An arginine on a strand of the target, a bacterial family 13 glycoside hydrolase, stood out at this site because both chains of an antibody Fv formed salt bridges with it. Nearby lay a second arginine, a loop with accessible backbone and several hydrophobic side chains.

Target sequence: MDKLQLNGNGKGRYSAKSMAKPINFLCIAPEAQEVCVIGDFNEWNGNSHAMNRQFDGSWSTQIDLPHGHHRYQFLIDGKPSLDPSANGVVRNEQNQRVSLIAVS

Starting Fv: VH: EVQLVQSGAEVKKPGASVKVSCKASGYNFYQFIMHWVRQAPGQGLEWIGGIDLVKGETFYRRKFQGRVTMTADTSTSTVYMELSSLRSEDTAVYYCARSETVPWDFDYWGQGTLVTVSS VL: DVQVTQSPSSLSASVGDRVTITCRSSESVRDEYDQDVLSWYLHKPGKAPQLLIYEASFRASGVPDRFSGSGSGTDFTLTISSLQPEDFATYYCQQSLKRTATFGQGTKVEIK

A model of the two together, with the target as the first chain:
Amino acid sequence: MDKLQLNGNGKGRYSAKSMAKPINFLCIAPEAQEVCVIGDFNEWNGNSHAMNRQFDGSWSTQIDLPHGHHRYQFLIDGKPSLDPSANGVVRNEQNQRVSLIAVS
Amino acid sequence: EVQLVQSGAEVKKPGASVKVSCKASGYNFYQFIMHWVRQAPGQGLEWIGGIDLVKGETFYRRKFQGRVTMTADTSTSTVYMELSSLRSEDTAVYYCARSETVPWDFDYWGQGTLVTVSS
Amino acid sequence: DVQVTQSPSSLSASVGDRVTITCRSSESVRDEYDQDVLSWYLHKPGKAPQLLIYEASFRASGVPDRFSGSGSGTDFTLTISSLQPEDFATYYCQQSLKRTATFGQGTKVEIK
């Protein structure tokens, strides 16, 4: 789930430039029983963004993400995995590899 | 446990082709690139190319372009490398090796397949 | 293609010695995320190569801490702080910028 933050008296007065953009995530894991995406955007919570299994064995979801860089991983049956389609790979605060997506 | 198991040794004559297999297990086959690297007697390691199993794309070192074909059978989690127009200098141990799509560090390797090309 | 060159081509050492091997690339191997895509491998005859160091300085899983990598950009070093009998092998650096992979020519570490 994507968060909309409101400032001032709680009204959404910020320009459309600050709006989140829909980002598609795709994971091919036909033998997996569950796949989710974790990242900066959901505080790395494995219960927040379950992906949907497609008939072709892929898993997908769409997450609205604000402009900027976002670090993330897939959890495939609970095991962390990089996104092979990511823009890059960087390290988190625990020196672990995570995927990077740039939203412009 | 990640495992890469290759087909057995081959003896070929010059001009023939060889097809080496690499069966993967213990990981999500679709999240990685499978590469092929060889070592000729007395020589160093030489990257031949790879196949991206997510996109079905292949990458071949220029030296091998036109003589090498890499394919995959996703139902058996097996990658194949076929090298044609064999010459004696193609005598080598051929390894499959896995990497993430970015970056390419080869974290798991097959046991190697000796291909001997002799008349 | 980015070329990588190792030095020395061979060396002789005794158990317990500190060993250093250098790798120089023909151009920077730093990617757009400021990571050096440079790896080090150990290779013994009849065995598969073994990844030791990735991204210039990170040890692969199960690799003893006597192995360390350093450097950035074009100049890299593999250090073995106290050589053990199982460390007599050939060592390779490898880069993978621009969707190609290039190995150095190798450095053979032999018993003195």

Every verdict on binding here came from a prediction, and the structures too were computed rather than measured. Numbering runs sequentially along each chain, with antibody residues marked VH or VL and target residues unmarked.

That arginine, Arg97, paired with VH Asp105 and VL Glu55, and the latter also reached Arg91. VL Tyr54 and VL Phe58 lay against this basic patch, VH Thr101 met the loop at Pro84, and VH Asn28 and VH Tyr30 covered Ile28 to Pro30. Each step mutated the parent, the best design so far, and was compared with it.

The first step combined VH V102T with VL E32R and F58W, and predicted affinity decreased. VL Phe58 had rested on Arg91 and Asn95, while VH Val102 and VL Glu32 had only brushed Val89 and Asn87, respectively. The variant had no reliable pose, so the larger ring and the reversed charge remained only suspects.

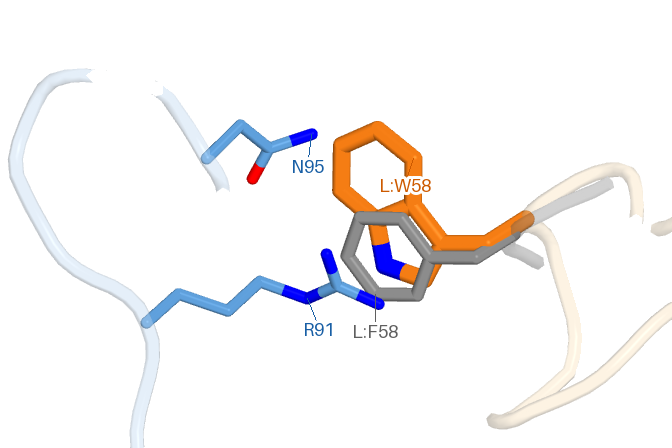
VL F58W beside Arg91 and Asn95, with the old side chain gray, the new one orange and target residues blue. These views use one predicted model apiece and draw its polar contacts as dashes; a bond that most other predictions lack is treated as absent in the text.

With VH Y30R, VL E32R and VL Y33R, the modelled interface deteriorated. VH Tyr30 had covered Ile28 and Pro30, and VL Tyr33 had lain on Asn87, Gly88 and Leu100 while hydrogen-bonding to the Asn87 backbone. The new contacts were uncertain, but three added arginines plausibly suited neither these partly nonpolar surfaces nor an already basic site.

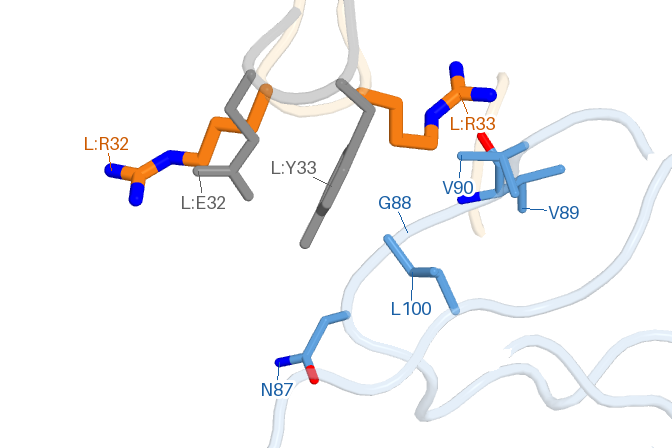
VL Y33R and E32R, laid onto the parent's pose, near Asn87 to Val90 and Leu100.

Pairing VH T101N with VL Q35F was expected to reduce affinity. Both original residues had bonded to target backbone, VH Thr101 at Pro84 and VL Gln35 at Val89. A phenylalanine side chain cannot form such a bond, although no dependable structure emerged to show whether that mattered.

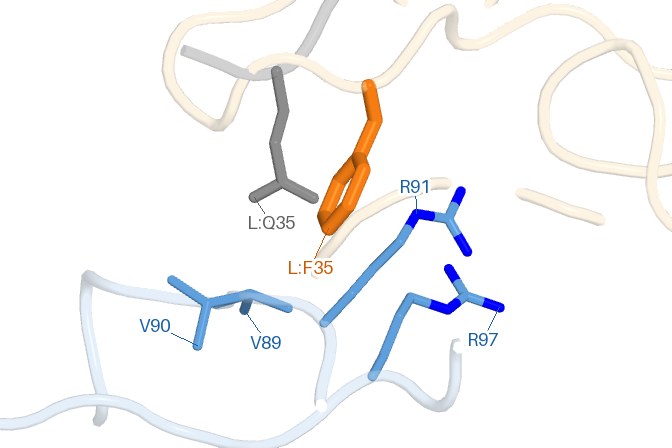
VL Q35F with Val89, Val90, Arg91 and Arg97.

Next came VH T101F, VH D105E and VL F58K, which lowered predicted affinity. They altered the residues holding the Pro84 backbone, bridging to Arg97 and covering Arg91. Lysine beside Arg91 could have been repelled, but the complex was too uncertain to assign a cause.

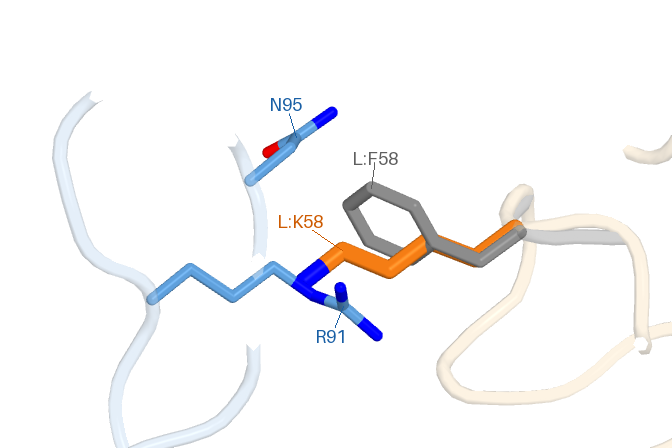
VL F58K, laid onto the parent's pose, beside Arg91 and Asn95.

When VH Q31S, T101N and W104I were introduced, the modelled interface improved greatly. VH Ser31 kept the hydrogen bond to Ser81 but gave up one to the Leu82 backbone. VH Asn101 retained threonine's hold on Pro84, adding a bond to the Asp83 backbone and packing against Val89. Neither residue at VH 104 touched the target steadily.

Contacts also shifted in CDR-H2: VH Asp52 and VH Lys55 engaged Ser85, and VH Val54 moved from Pro84 to Ile28. Meanwhile VH Pro103 left Arg97, and VL Tyr33 lost its bond to Asn87. The gain may therefore have reflected a resettling of the whole Fv. This variant became the parent.

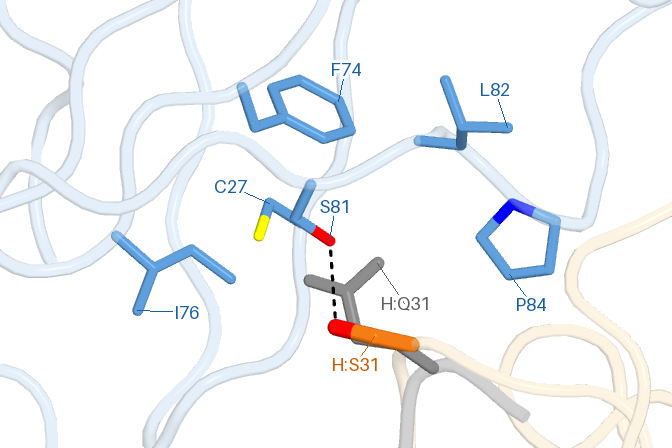
VH Q31S among Ile76, Ser81, Leu82 and Pro84.

After VH N28F and VL F58Y, predicted affinity decreased sharply. VH Asn28 had bonded to the Ile28 backbone and touched Ala29, whereas phenylalanine lay against Ile76 and Lys79. VL Tyr58 stayed on Arg91 and added a hydrogen bond to Asn95. The lost backbone bond seemed the likelier cost, though the mutations were not separated.

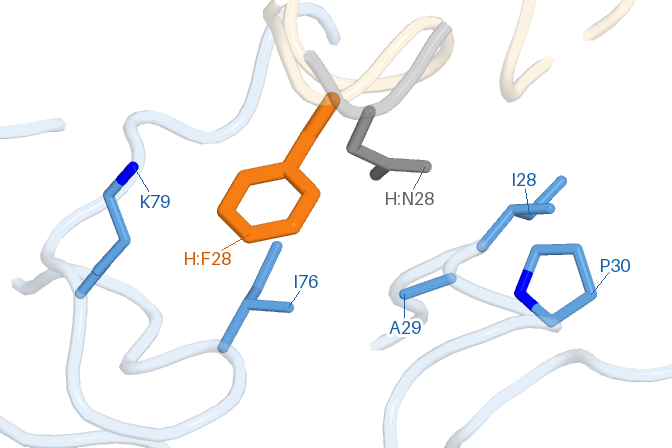
VH N28F with Ile28, Ala29, Ile76 and Lys79.

The following step joined VH N28F to VH D105V and VL Y54W, and the modelled interface deteriorated markedly. No trustworthy pose resulted. Valine could not replace the salt bridge from VH Asp105 to Arg97, and VL Tyr54 had leaned on the same arginine, so this patch may have been disturbed along with the bond to Ile28.

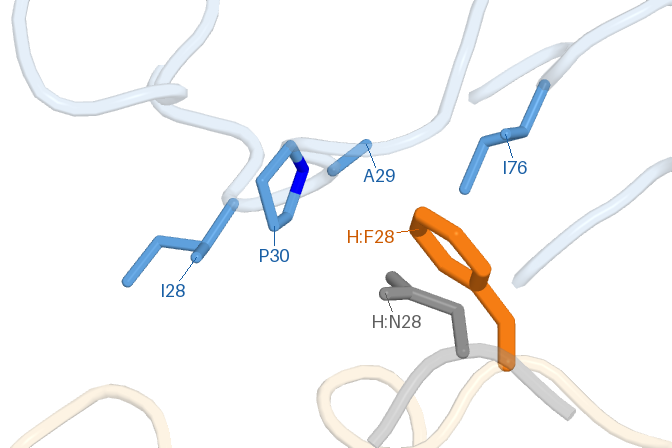
VH N28F near Ile28, Ala29, Pro30 and Ile76.

Together, VH D52I and D105E were expected to enhance affinity. VH Ile52 exchanged aspartate's hydrogen bond to Ser85 for packing on Pro84 and Ser85, and the longer VH Glu105 preserved the bridge to Arg97. VH Asn101 gained contact with Leu82 but lost both backbone bonds, and VH Glu100 lost a bridge to Arg97. Nonpolar cover for the proline ring may have outweighed these losses. Both mutations were carried forward.

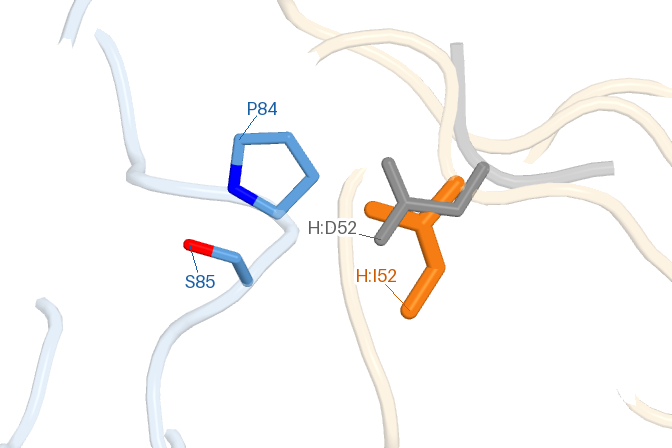
VH D52I beside Pro84 and Ser85.

VH V54E, VH V102A and VL Y33R brought a large decrease in predicted affinity. In the parent, VH Val54 sat on Leu26 and Ile28, VL Tyr33 covered Gly88, Val90 and Leu100, and VH Val102 made only glancing contacts. The variant could not be placed with confidence, but putting charges against two hydrophobic patches was probably costly.

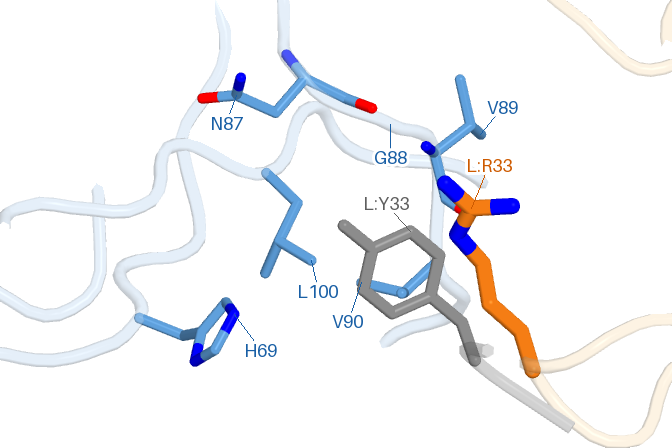
VL Y33R with Gly88, Val90 and Leu100.

With VH S31Y, VH V54I and VL Y33F, the modelled interface deteriorated severely. VH Ser31 had grazed Ile76, Ser81, Leu82 and Pro84, where tyrosine might have been too bulky. The other mutations kept their sites hydrophobic, yet without a credible pose neither could be excused.

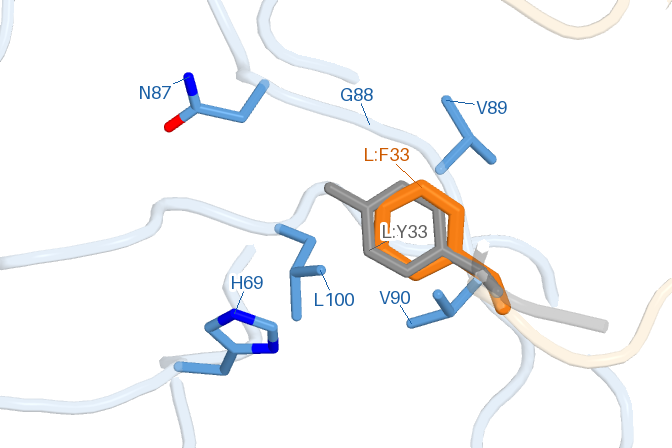
VL Y33F near His69, Gly88, Val90 and Leu100.

The pair VH N28T and Y30F was expected to reduce affinity. VH Thr28 scarcely reached Ile28, losing asparagine's backbone bond and its contact with Ala29. VH Phe30 held Ile28 but not Pro30. As with phenylalanine at VH 28, the setback coincided with loss of that bond, suggesting that asparagine's reach and geometry mattered.

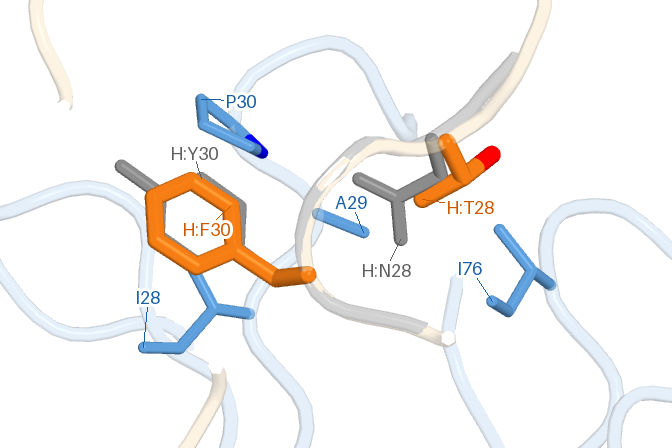
VH Y30F and N28T beside Ile28, Ala29 and Pro30.

VH Y30F was then combined with VH P103N and VL F58Y, and predicted affinity increased. With VH Asn28 in place, VH Phe30 covered both Ile28 and Pro30, as tyrosine had. VH Asn103 remained peripheral, skimming Val89 and Arg97. VL Tyr58 kept its ring on Arg91 and added hydrogen bonds to Arg91 and Asn95, the most visible gain, though not an isolated one. All three mutations entered the parent.

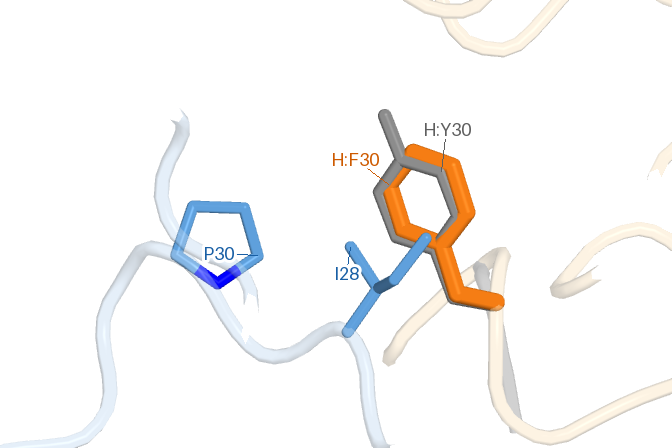
VH Y30F against Ile28 and Pro30.

On introduction of VH I52S and N101Y, the modelled interface deteriorated. VH Tyr101 spread beyond asparagine's contact with Val89, bonding to the backbone of Ala86, Asn87 and Gly88. However, VH Ser52 abandoned Pro84 and Ser85, VH Lys55 left Ser85, VH Val54 left Leu26, and VL Tyr58 lost its bond to Asn95. The new contacts apparently did not repay those surrendered.

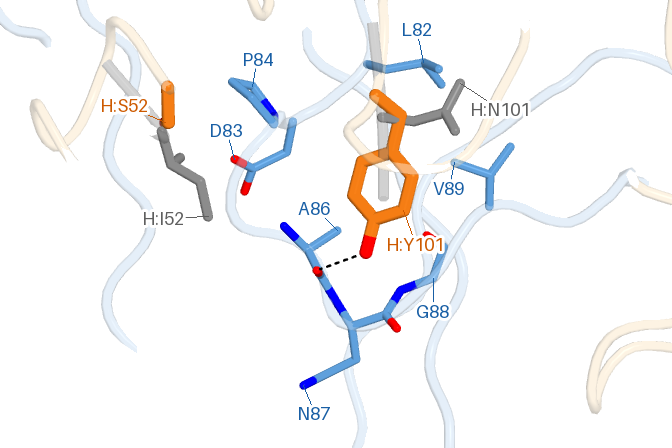
VH N101Y and I52S with Pro84 and Ala86 to Val89.

For VH S31F, K55Q and E105Q, predicted affinity fell. VH Phe31 found packing on Cys27, Ile76 and Ser81, although VH Phe30 slipped off Pro30, and VH Gln55 stayed on Ser85. Neutral VH Gln105 hardly met Arg97, and VL Glu55 also lost its bridge there. VH Glu100 gained one, but weaker charge pairing around Arg97 remained a reasonable explanation.

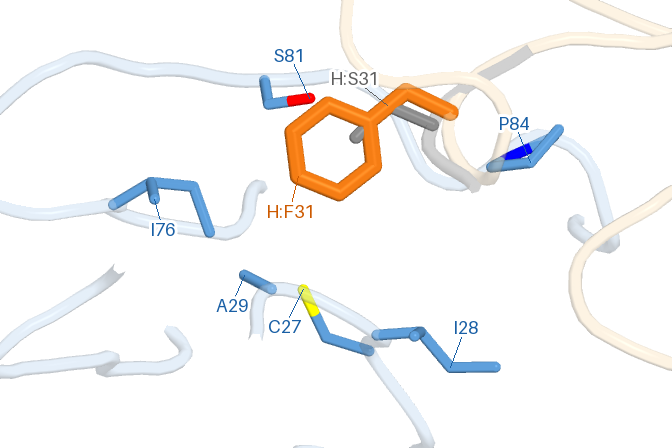
VH S31F among Cys27, Ile76 and Ser81.

The combination of VH N101P, VL Q35F and VL Y58F was expected to reduce affinity substantially. VL Phe35 lay along Val89 to Arg91 without glutamine's backbone bond, and VL Phe58 touched Arg91 and Asn95 without bonding to either. VH Pro101 met Leu82 and Pro84 in place of Val89, while VH Ile52 lost its grip on the loop. Added packing seemed a poor substitute for the polar contacts.

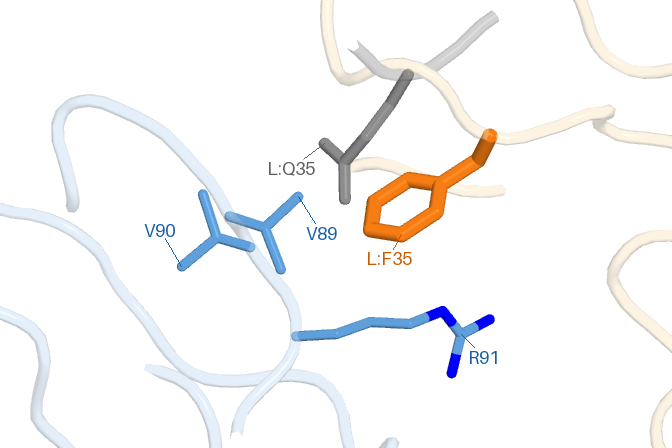
VL Q35F alongside Val89, Val90 and Arg91.

Under VH S31N, VH I52K and VL Y58R, the modelled interface deteriorated greatly. VH Asn31 gained a hydrogen bond to Ser81, but VH Lys52 merely brushed Pro84, where isoleucine had packed. VL Arg58 kept a bond to Asn95 while bringing its positive charge close to Arg91. Repulsion and lost packing could both have contributed.

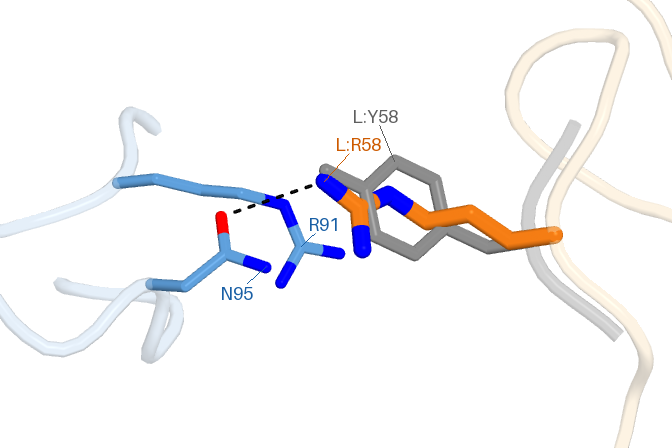
VL Y58R beside Arg91 and Asn95.

VH S31Y and V102P followed, and predicted affinity decreased. Both turned light contacts into firmer ones, VH Tyr31 on Ile76 and VH Pro102 on Asn87 and Gly88. Yet VH Phe30 lost Pro30 and VH Ile52 lost Pro84, suggesting that the new packing displaced more useful contacts nearby.

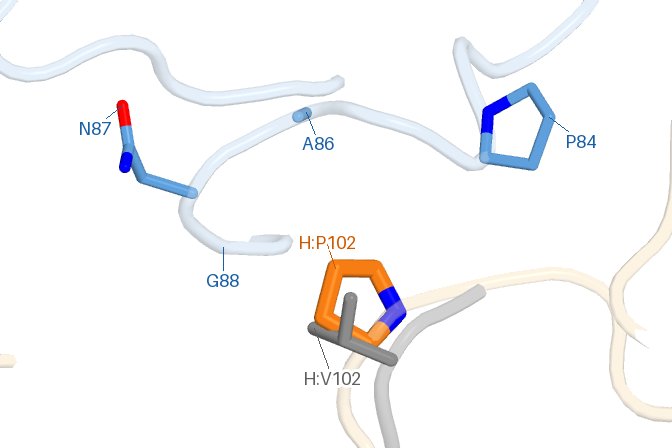
VH V102P near Pro84, Ala86, Asn87 and Gly88.

The best design overall was thus the parent formed in the twelfth step. It carried VH Y30F, Q31S, D52I, T101N, P103N, W104I and D105E with VL F58Y, and its confidently modelled interface was greatly improved over the start.

Final Fv: VH: EVQLVQSGAEVKKPGASVKVSCKASGYNFFSFIMHWVRQAPGQGLEWIGGIILVKGETFYRRKFQGRVTMTADTSTSTVYMELSSLRSEDTAVYYCARSENVNIEFDYWGQGTLVTVSS VL: DVQVTQSPSSLSASVGDRVTITCRSSESVRDEYDQDVLSWYLHKPGKAPQLLIYEASYRASGVPDRFSGSGSGTDFTLTISSLQPEDFATYYCQQSLKRTATFGQGTKVEIK

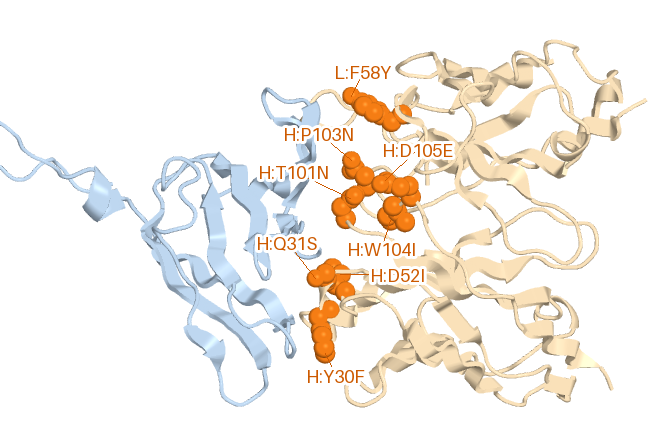
The final complex, with the target pale blue, the Fv pale orange and side chains that differ from the start as orange spheres.

Because mutations always came in groups, the preferences of single positions remained inferences. The predictions favored acids at VH 105 and VL 55 to meet Arg97 and Arg91, supported by tyrosines at VL 54 and VL 58. They favored amides at VH 28 and VL 35 for the backbone of Ile28 and Val89. Hydrophobic surfaces were best served by an aromatic ring at VH 30, isoleucine at VH 52, valine at VH 54 and tyrosine at VL 33, alongside a small serine at VH 31 and asparagine at VH 101. The predictions disfavored positive charge beside Arg91, charges on the nonpolar patches, a neutral residue at VH 105, aromatic bulk at VH 31, and new packing gained at the expense of established contacts.